# A nanobody interface on the strands of LSm5

The surface that the binder covers on U6 snRNA-associated Sm-like protein LSm5, from Sporadotrichida, consists mainly of β-strands, bordered by loops and part of a helix. The binder is a nanobody, numbered sequentially along its chain rather than by an antibody scheme. All structures, and all judgments of whether a substitution helps, harms or preserves binding, are computed rather than measured.

Target sequence: MAASAISQTIGVGHVLPLEVVDKCIGNKVWIMMQGTSEFYGTLRGFDDYLNIVLDEVREYQDSGNGGKRMLVNTLDSMLLNGSHVCMIIPGDAPPPKGENEK

Starting nanobody: QVQLAESGGGLVQPGGSLRLSCSASGGTDSLIMEGWYRQAPGKQRELVASIFNGESGTTNYADSVKGRFTISRDNVEKRVYLEMNNLKPEDTAVYYCNAIAYKNSYWGQGTQVTVSS

Backbone model:
């Protein structure tokens, strides 16, 4: 019944969001925050409230002029408040800028 | 200021077990997360496991150790443990305790774990 429906909703090529984040533990990620703040670092961990701890952090500001992001800070480690996290992107490559008008 | 000290390292056979301990002293009330890292000769230091200090107590593990290692914390004794089971030669490394408070990070001196027959 409900359990089989959960299995069916995973579908071909889909991965559950939390499982994807869990696979990033120890690896590089990009975290897009509300506003213009973007963070790049190694994912040390996250909790049930999606509070995120990053290591070797680079903080960027989105300049708003398409594809240009400015490095504004570097930190050994940082705690990001889950209530302000918009997007978590695995990998070293930064997300494309200006591609979406939404 | 936080000071960390590791213990429990040693030489163990493949398939064996070890329990590492990390004691924390100083301004430990501000700690957010504690964890274990390891560094094998010629490799970069890598995350092994971490545990949040808050009410969640959420643990995180690197894929290479899931199911074999368990991180835990004794809040009364201010100790973090790493229970290592089914040890393999590739687990051979210096293991470091780490703690984070806000924007500060603290490291122990490291304890050697050697898995060899």

## CDR3 and the neighboring strands

The first candidate changes I to A at position 100 and K to G at position 103, both in CDR3. The original contacts are unknown because the starting nanobody cannot be placed reliably. The variant is predicted to bind more tightly and becomes the working design. A100 grazes target R44 and S77, while G103 forms backbone-to-backbone hydrogen bonds with target D76 and S77. Smaller side chains may let the loop approach this strand.

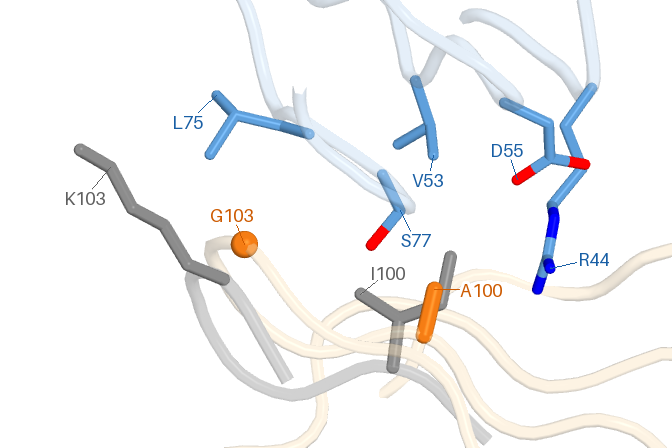
I to A at position 100 and K to G at position 103 (old side chains gray, new orange), with target R44, D55 and S77 in blue. These views use one predicted model apiece and draw its polar contacts as dashes; the text follows the consensus of the predictions, so the two can differ.

Next come A to L at position 101, whose backbone bonds to target S77, and S to V at position 105, which skims target R44, D76 and S77. This binder is a weaker predicted hit than the working design. It has no dependable placement, perhaps because bulkier hydrophobic groups disturb the pairing.

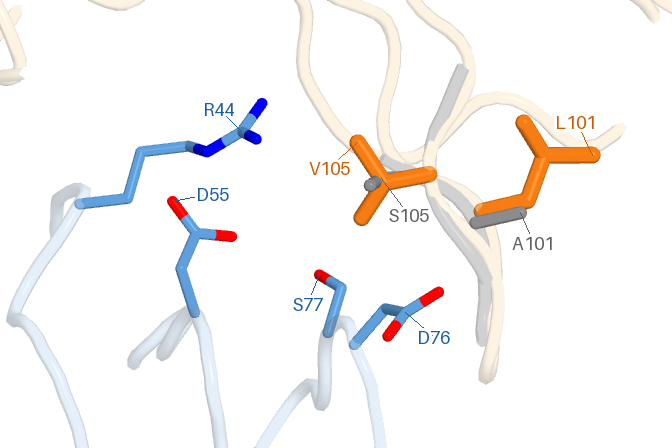
A to L at position 101 and S to V at position 105, with target R44, D76 and S77.

Another candidate changes S to E at position 50 in CDR2 and N to D at position 98 in CDR3. S50 rests against target R44 and bonds to its backbone, and N98 also hydrogen-bonds to that arginine. Incorporating both is expected to reduce affinity sharply. No convincing complex emerges, suggesting that burying acids here costs more than the arginine's charge repays.

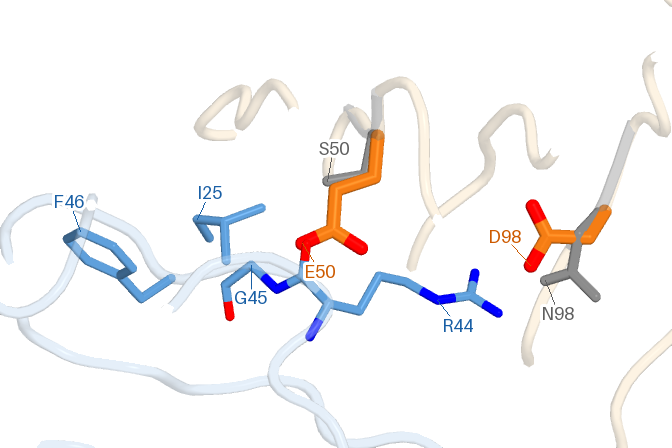
S to E at position 50 and N to D at position 98, overlaid on the earlier pose beside target R44, G45 and F46.

Substituting Y to W at position 102 and G to K at position 103 alters a glancing contact with target S77 and the residue paired with target D76 and S77. The modelled complex is less tight, and its arrangement is uncertain. Restoring lysine may hinder pairing, although tryptophan could also be responsible.

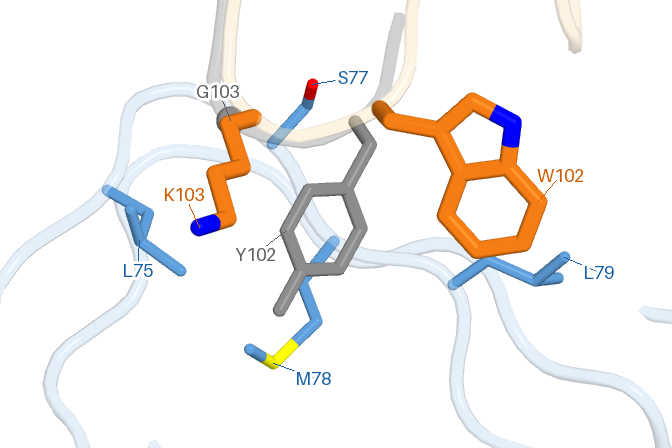
Y to W at position 102 and G to K at position 103, with target L75, S77 and L79.

## The central face under CDR1 and CDR2

The following candidate combines F to D at position 52 with S to N at position 105. F52, in CDR2, lies against target F46, D47 and V53, whereas S105 makes only marginal contact. The binder is a much weaker predicted hit and lacks a reliable orientation. Aspartate plausibly sacrifices hydrophobic packing and repels target D47.

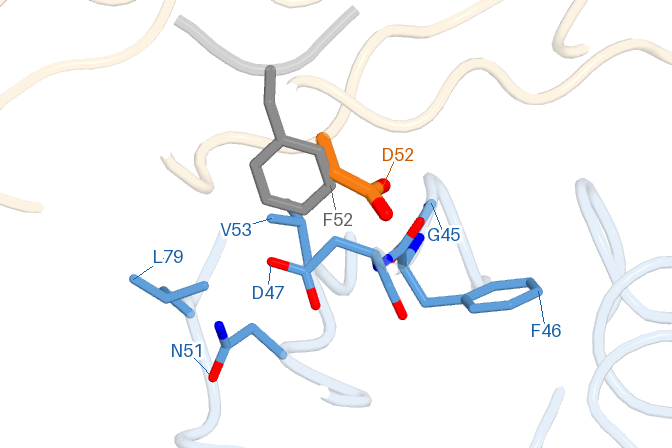
F to D at position 52, overlaid on the earlier pose beside target F46, D47 and V53.

The next substitutions are M to S at position 33, in CDR1, and N to K at position 104. M33 covers target R44, G45 and V53, and the N104 backbone bonds to target S77. Incorporating the pair is predicted to boost affinity greatly, and both are carried forward.

S33 now hydrogen-bonds to target R44 and packs against it, while K104 preserves the backbone bond. That arginine loses binder Y37 as a partner but gains a backbone bond from N98 and packing from A100. The S105 backbone also bonds to target D76. Serine may let the arginine settle among the loops, though its effect is not separated from lysine's.

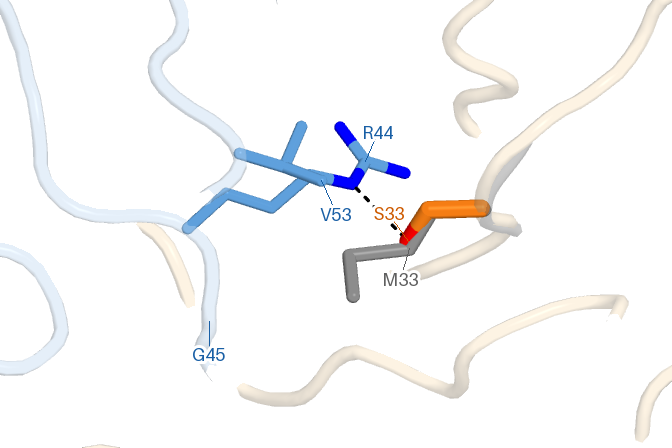
M to S at position 33, with target R44, G45 and V53.

On this background, F to I at position 52 accompanies N to A at position 98. F52 spans target G45, F46, D47 and V53, and N98 holds target R44 through both backbone and side chain. The complex is predicted to be far less tight, with no trustworthy geometry. Losing the amide, the flat ring or both could explain this.

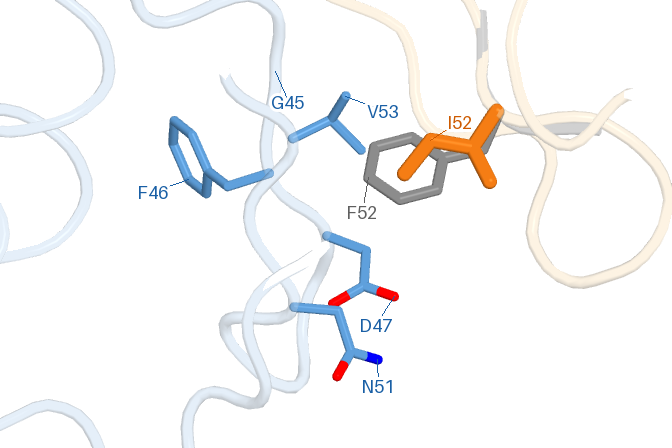
F to I at position 52, overlaid on the earlier pose beside target G45, F46 and V53.

The same ring is replaced by F to K at position 52, alongside Y to F at position 102, where tyrosine rests on target L79. This binder is a far weaker computed hit and cannot be positioned confidently. A charged group probably suits the patch around target V53 poorly.

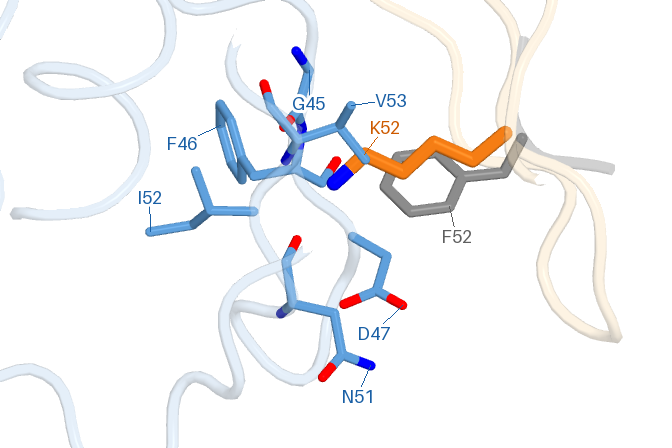
F to K at position 52, overlaid on the earlier pose beside target F46, D47 and V53.

S to T at position 33 and G to T at position 103 alter the residues bonded to target R44 and to target D76 and S77, respectively. Incorporating them is expected to reduce affinity. The bonds survive and T103 adds packing against target L75, so the contacts do not explain the decline.

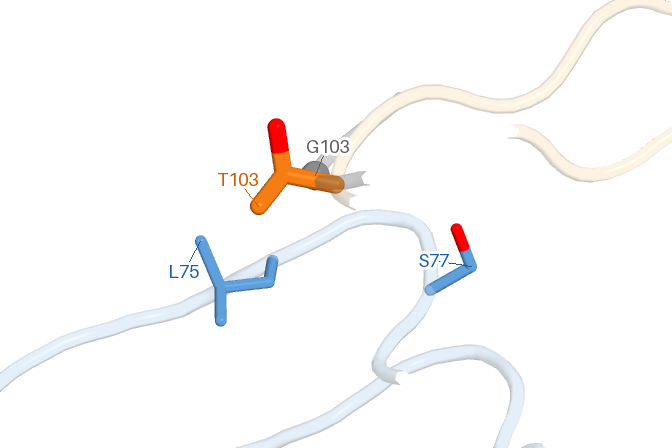
G to T at position 103, with target L75 and S77.

F to L at position 52, over target G45, F46, D47 and V53, is then paired with Y to F at position 102, over target L79. The variant is predicted to bind about as tightly as the working design, which stays unchanged. L52 keeps these contacts except D47, and F102 still meets L79. Because the K52 candidate also carried F102, the comparison isolates a strong preference for leucine over lysine, presumably for its hydrophobicity.

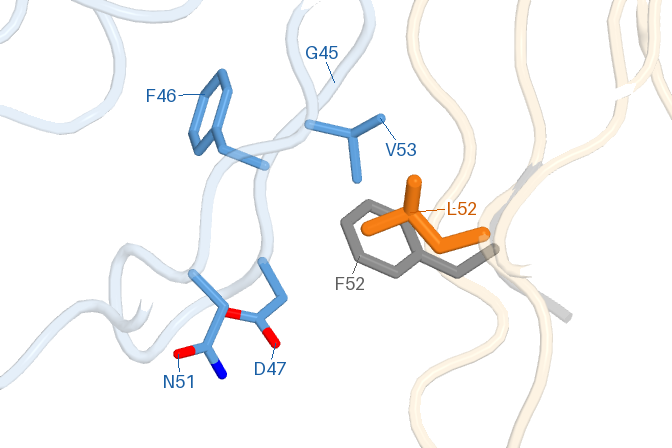
F to L at position 52, with target G45, F46 and V53.

## The acidic rim beside CDR2

One candidate changes T to K at position 58, which leans on target D47, and A to E at position 101, whose backbone bonds to target S77. It is a stronger predicted hit and becomes the working design. K58 retains the packing and adds a hydrogen bond to the backbone of target F46. E101 keeps its backbone bond, while A100 eases away from target R44. Lysine's reach and charge may suit this acidic rim, but glutamate could contribute too.

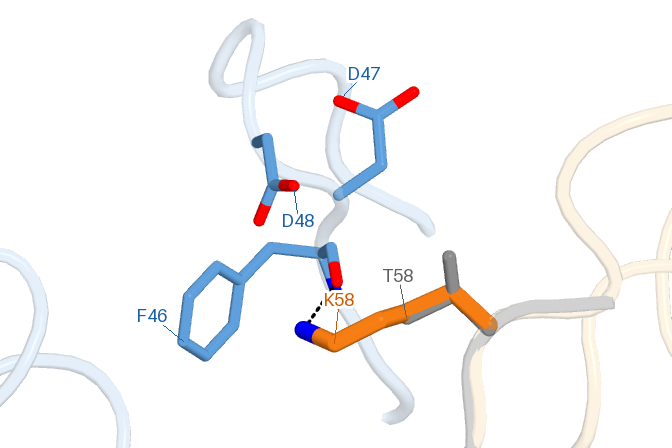
T to K at position 58, with target F46, D47 and D48.

K to R at position 58 replaces that partner of target F46 and D47, while Y to Q at position 102 replaces a ring now only brushing target S77 and L79. Incorporating both leaves predicted affinity about the same, and neither is retained. R58 trades the F46 bond for a salt bridge with target D48, and Q102 contacts target M78 and bonds to the L79 backbone. Gains and losses may cancel.

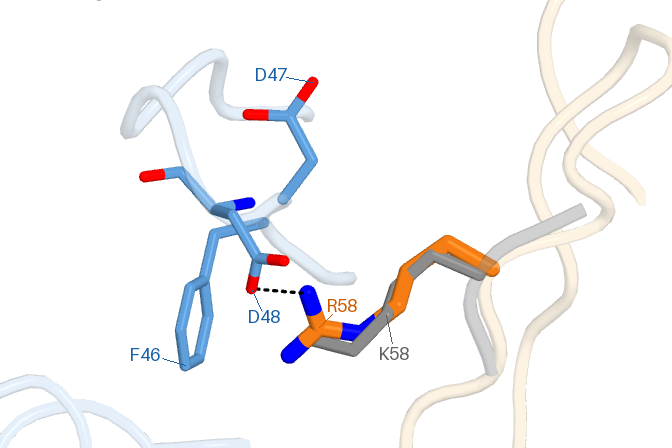
K to R at position 58, with target F46, D47 and D48.

## The surroundings of target R44

G to P at position 35 alters a CDR1 residue at the fringe of target R44, and F to Y at position 52 adds a hydroxyl over target G45, F46, D47 and V53. The computed complex is much less tight and has no well-defined pose. Proline may distort the binder's backbone, or the hydroxyl may be costly to bury.

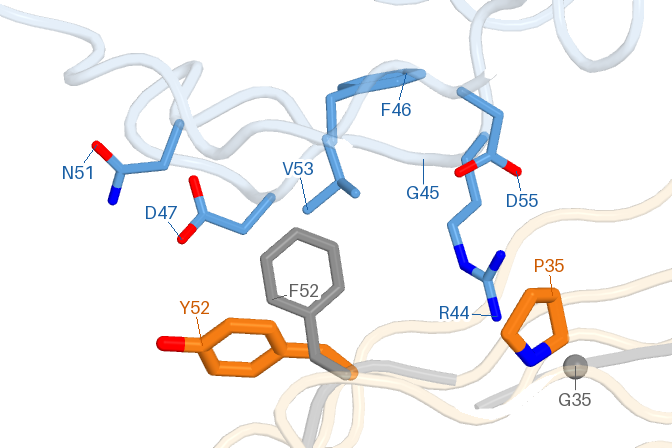
G to P at position 35 and F to Y at position 52, overlaid on the earlier pose beside target R44, F46 and V53.

S to M at position 33 replaces a hydrogen-bond partner of target R44, and Y to R at position 102 changes a light contact with target S77 and L79. The binder is a much weaker predicted hit. R102 remains peripheral, while M33 again covers target R44, G45 and V53. The target arginine regains its bond to binder Y37 but loses S50 packing and the N98 backbone bond, and binder I32 leaves target V53. This partial reversal suggests that methionine crowds the arginine.

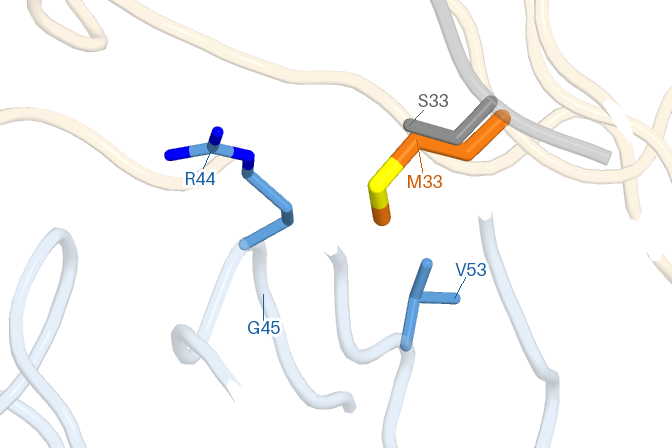
S to M at position 33, with target R44, G45 and V53.

S to T at position 33, again at the bond to target R44, is combined with A to G at position 100, which lightly meets target R44, D55 and S77. Incorporating them is expected to reduce affinity greatly. T33 keeps the bond and reaches target V53, which binder I32 no longer covers. G100 only grazes target S77, and binder E101 and K104 lose their backbone bonds to it, possibly because glycine loosens CDR3.

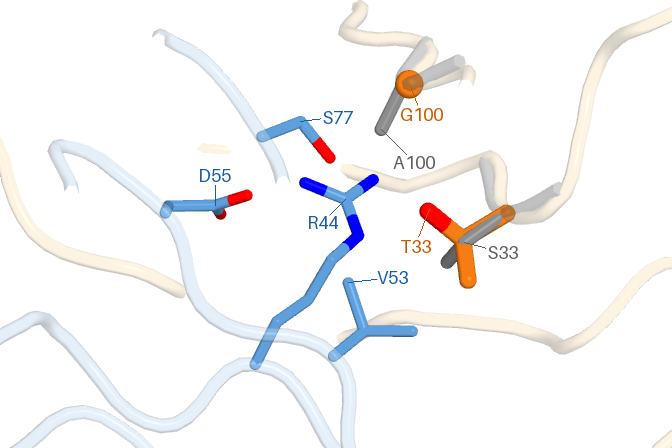
S to T at position 33 and A to G at position 100, with target R44, V53 and S77.

S to R at position 33 and G to F at position 103 enlarge the residues bonded to target R44 and to target D76 and S77. The variant is predicted to bind far less tightly, without a credible placement. Repulsion between the arginines and crowding at the paired strand are both plausible causes.

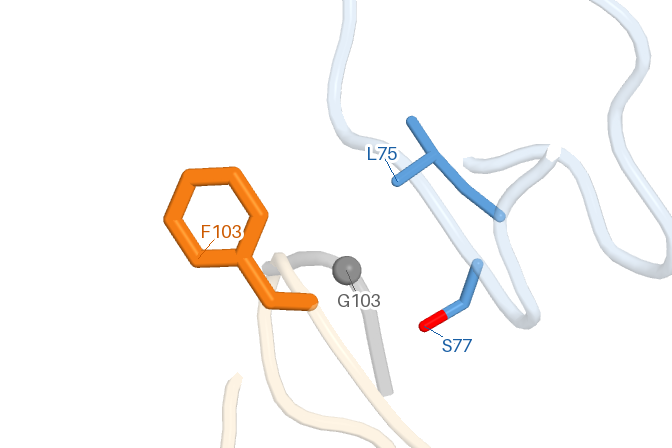
G to F at position 103, overlaid on the earlier pose beside target L75 and S77.

## The whole interface

The best design carries S33, K58, A100, E101, G103 and K104. Its modelled interface is confident, and its predicted binding is far stronger than the starting nanobody's.

Final sequence: QVQLAESGGGLVQPGGSLRLSCSASGGTDSLISEGWYRQAPGKQRELVASIFNGESGKTNYADSVKGRFTISRDNVEKRVYLEMNNLKPEDTAVYYCNAAEYGKSYWGQGTQVTVSS

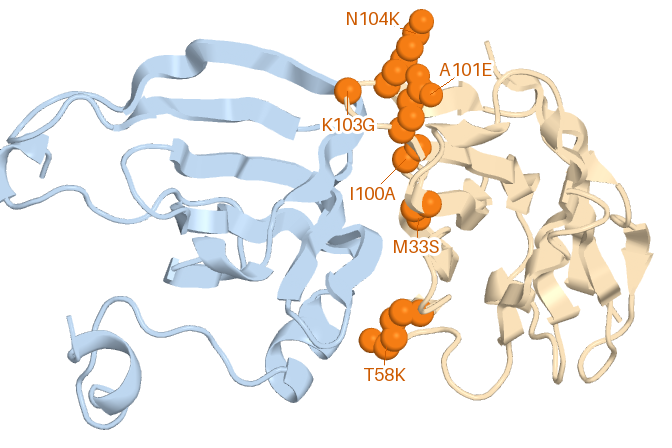
The final complex, with the target pale blue, the binder pale orange and side chains that differ from the start as orange spheres.

The predictions favor a binder that surrounds target R44 with compact, neutral hydrogen-bonding residues: S33, S50 and N98. Beside them, position 52 wants phenylalanine or leucine over target G45, F46 and V53, and a long basic side chain at position 58 suits the acidic rim. CDR3 holds target D76 and S77 through backbone bonds from positions 101 and 103 to 105, and fares best with A100 and G103. Position 102 appears to accept tyrosine, phenylalanine or glutamine.

The predictions disfavor residues larger than serine at position 33, acids at 50 and 98, charge at 52, proline at 35, glycine at 100 and bulk at 103. Since substitutions came in pairs, most of these cautions are inferences from combinations.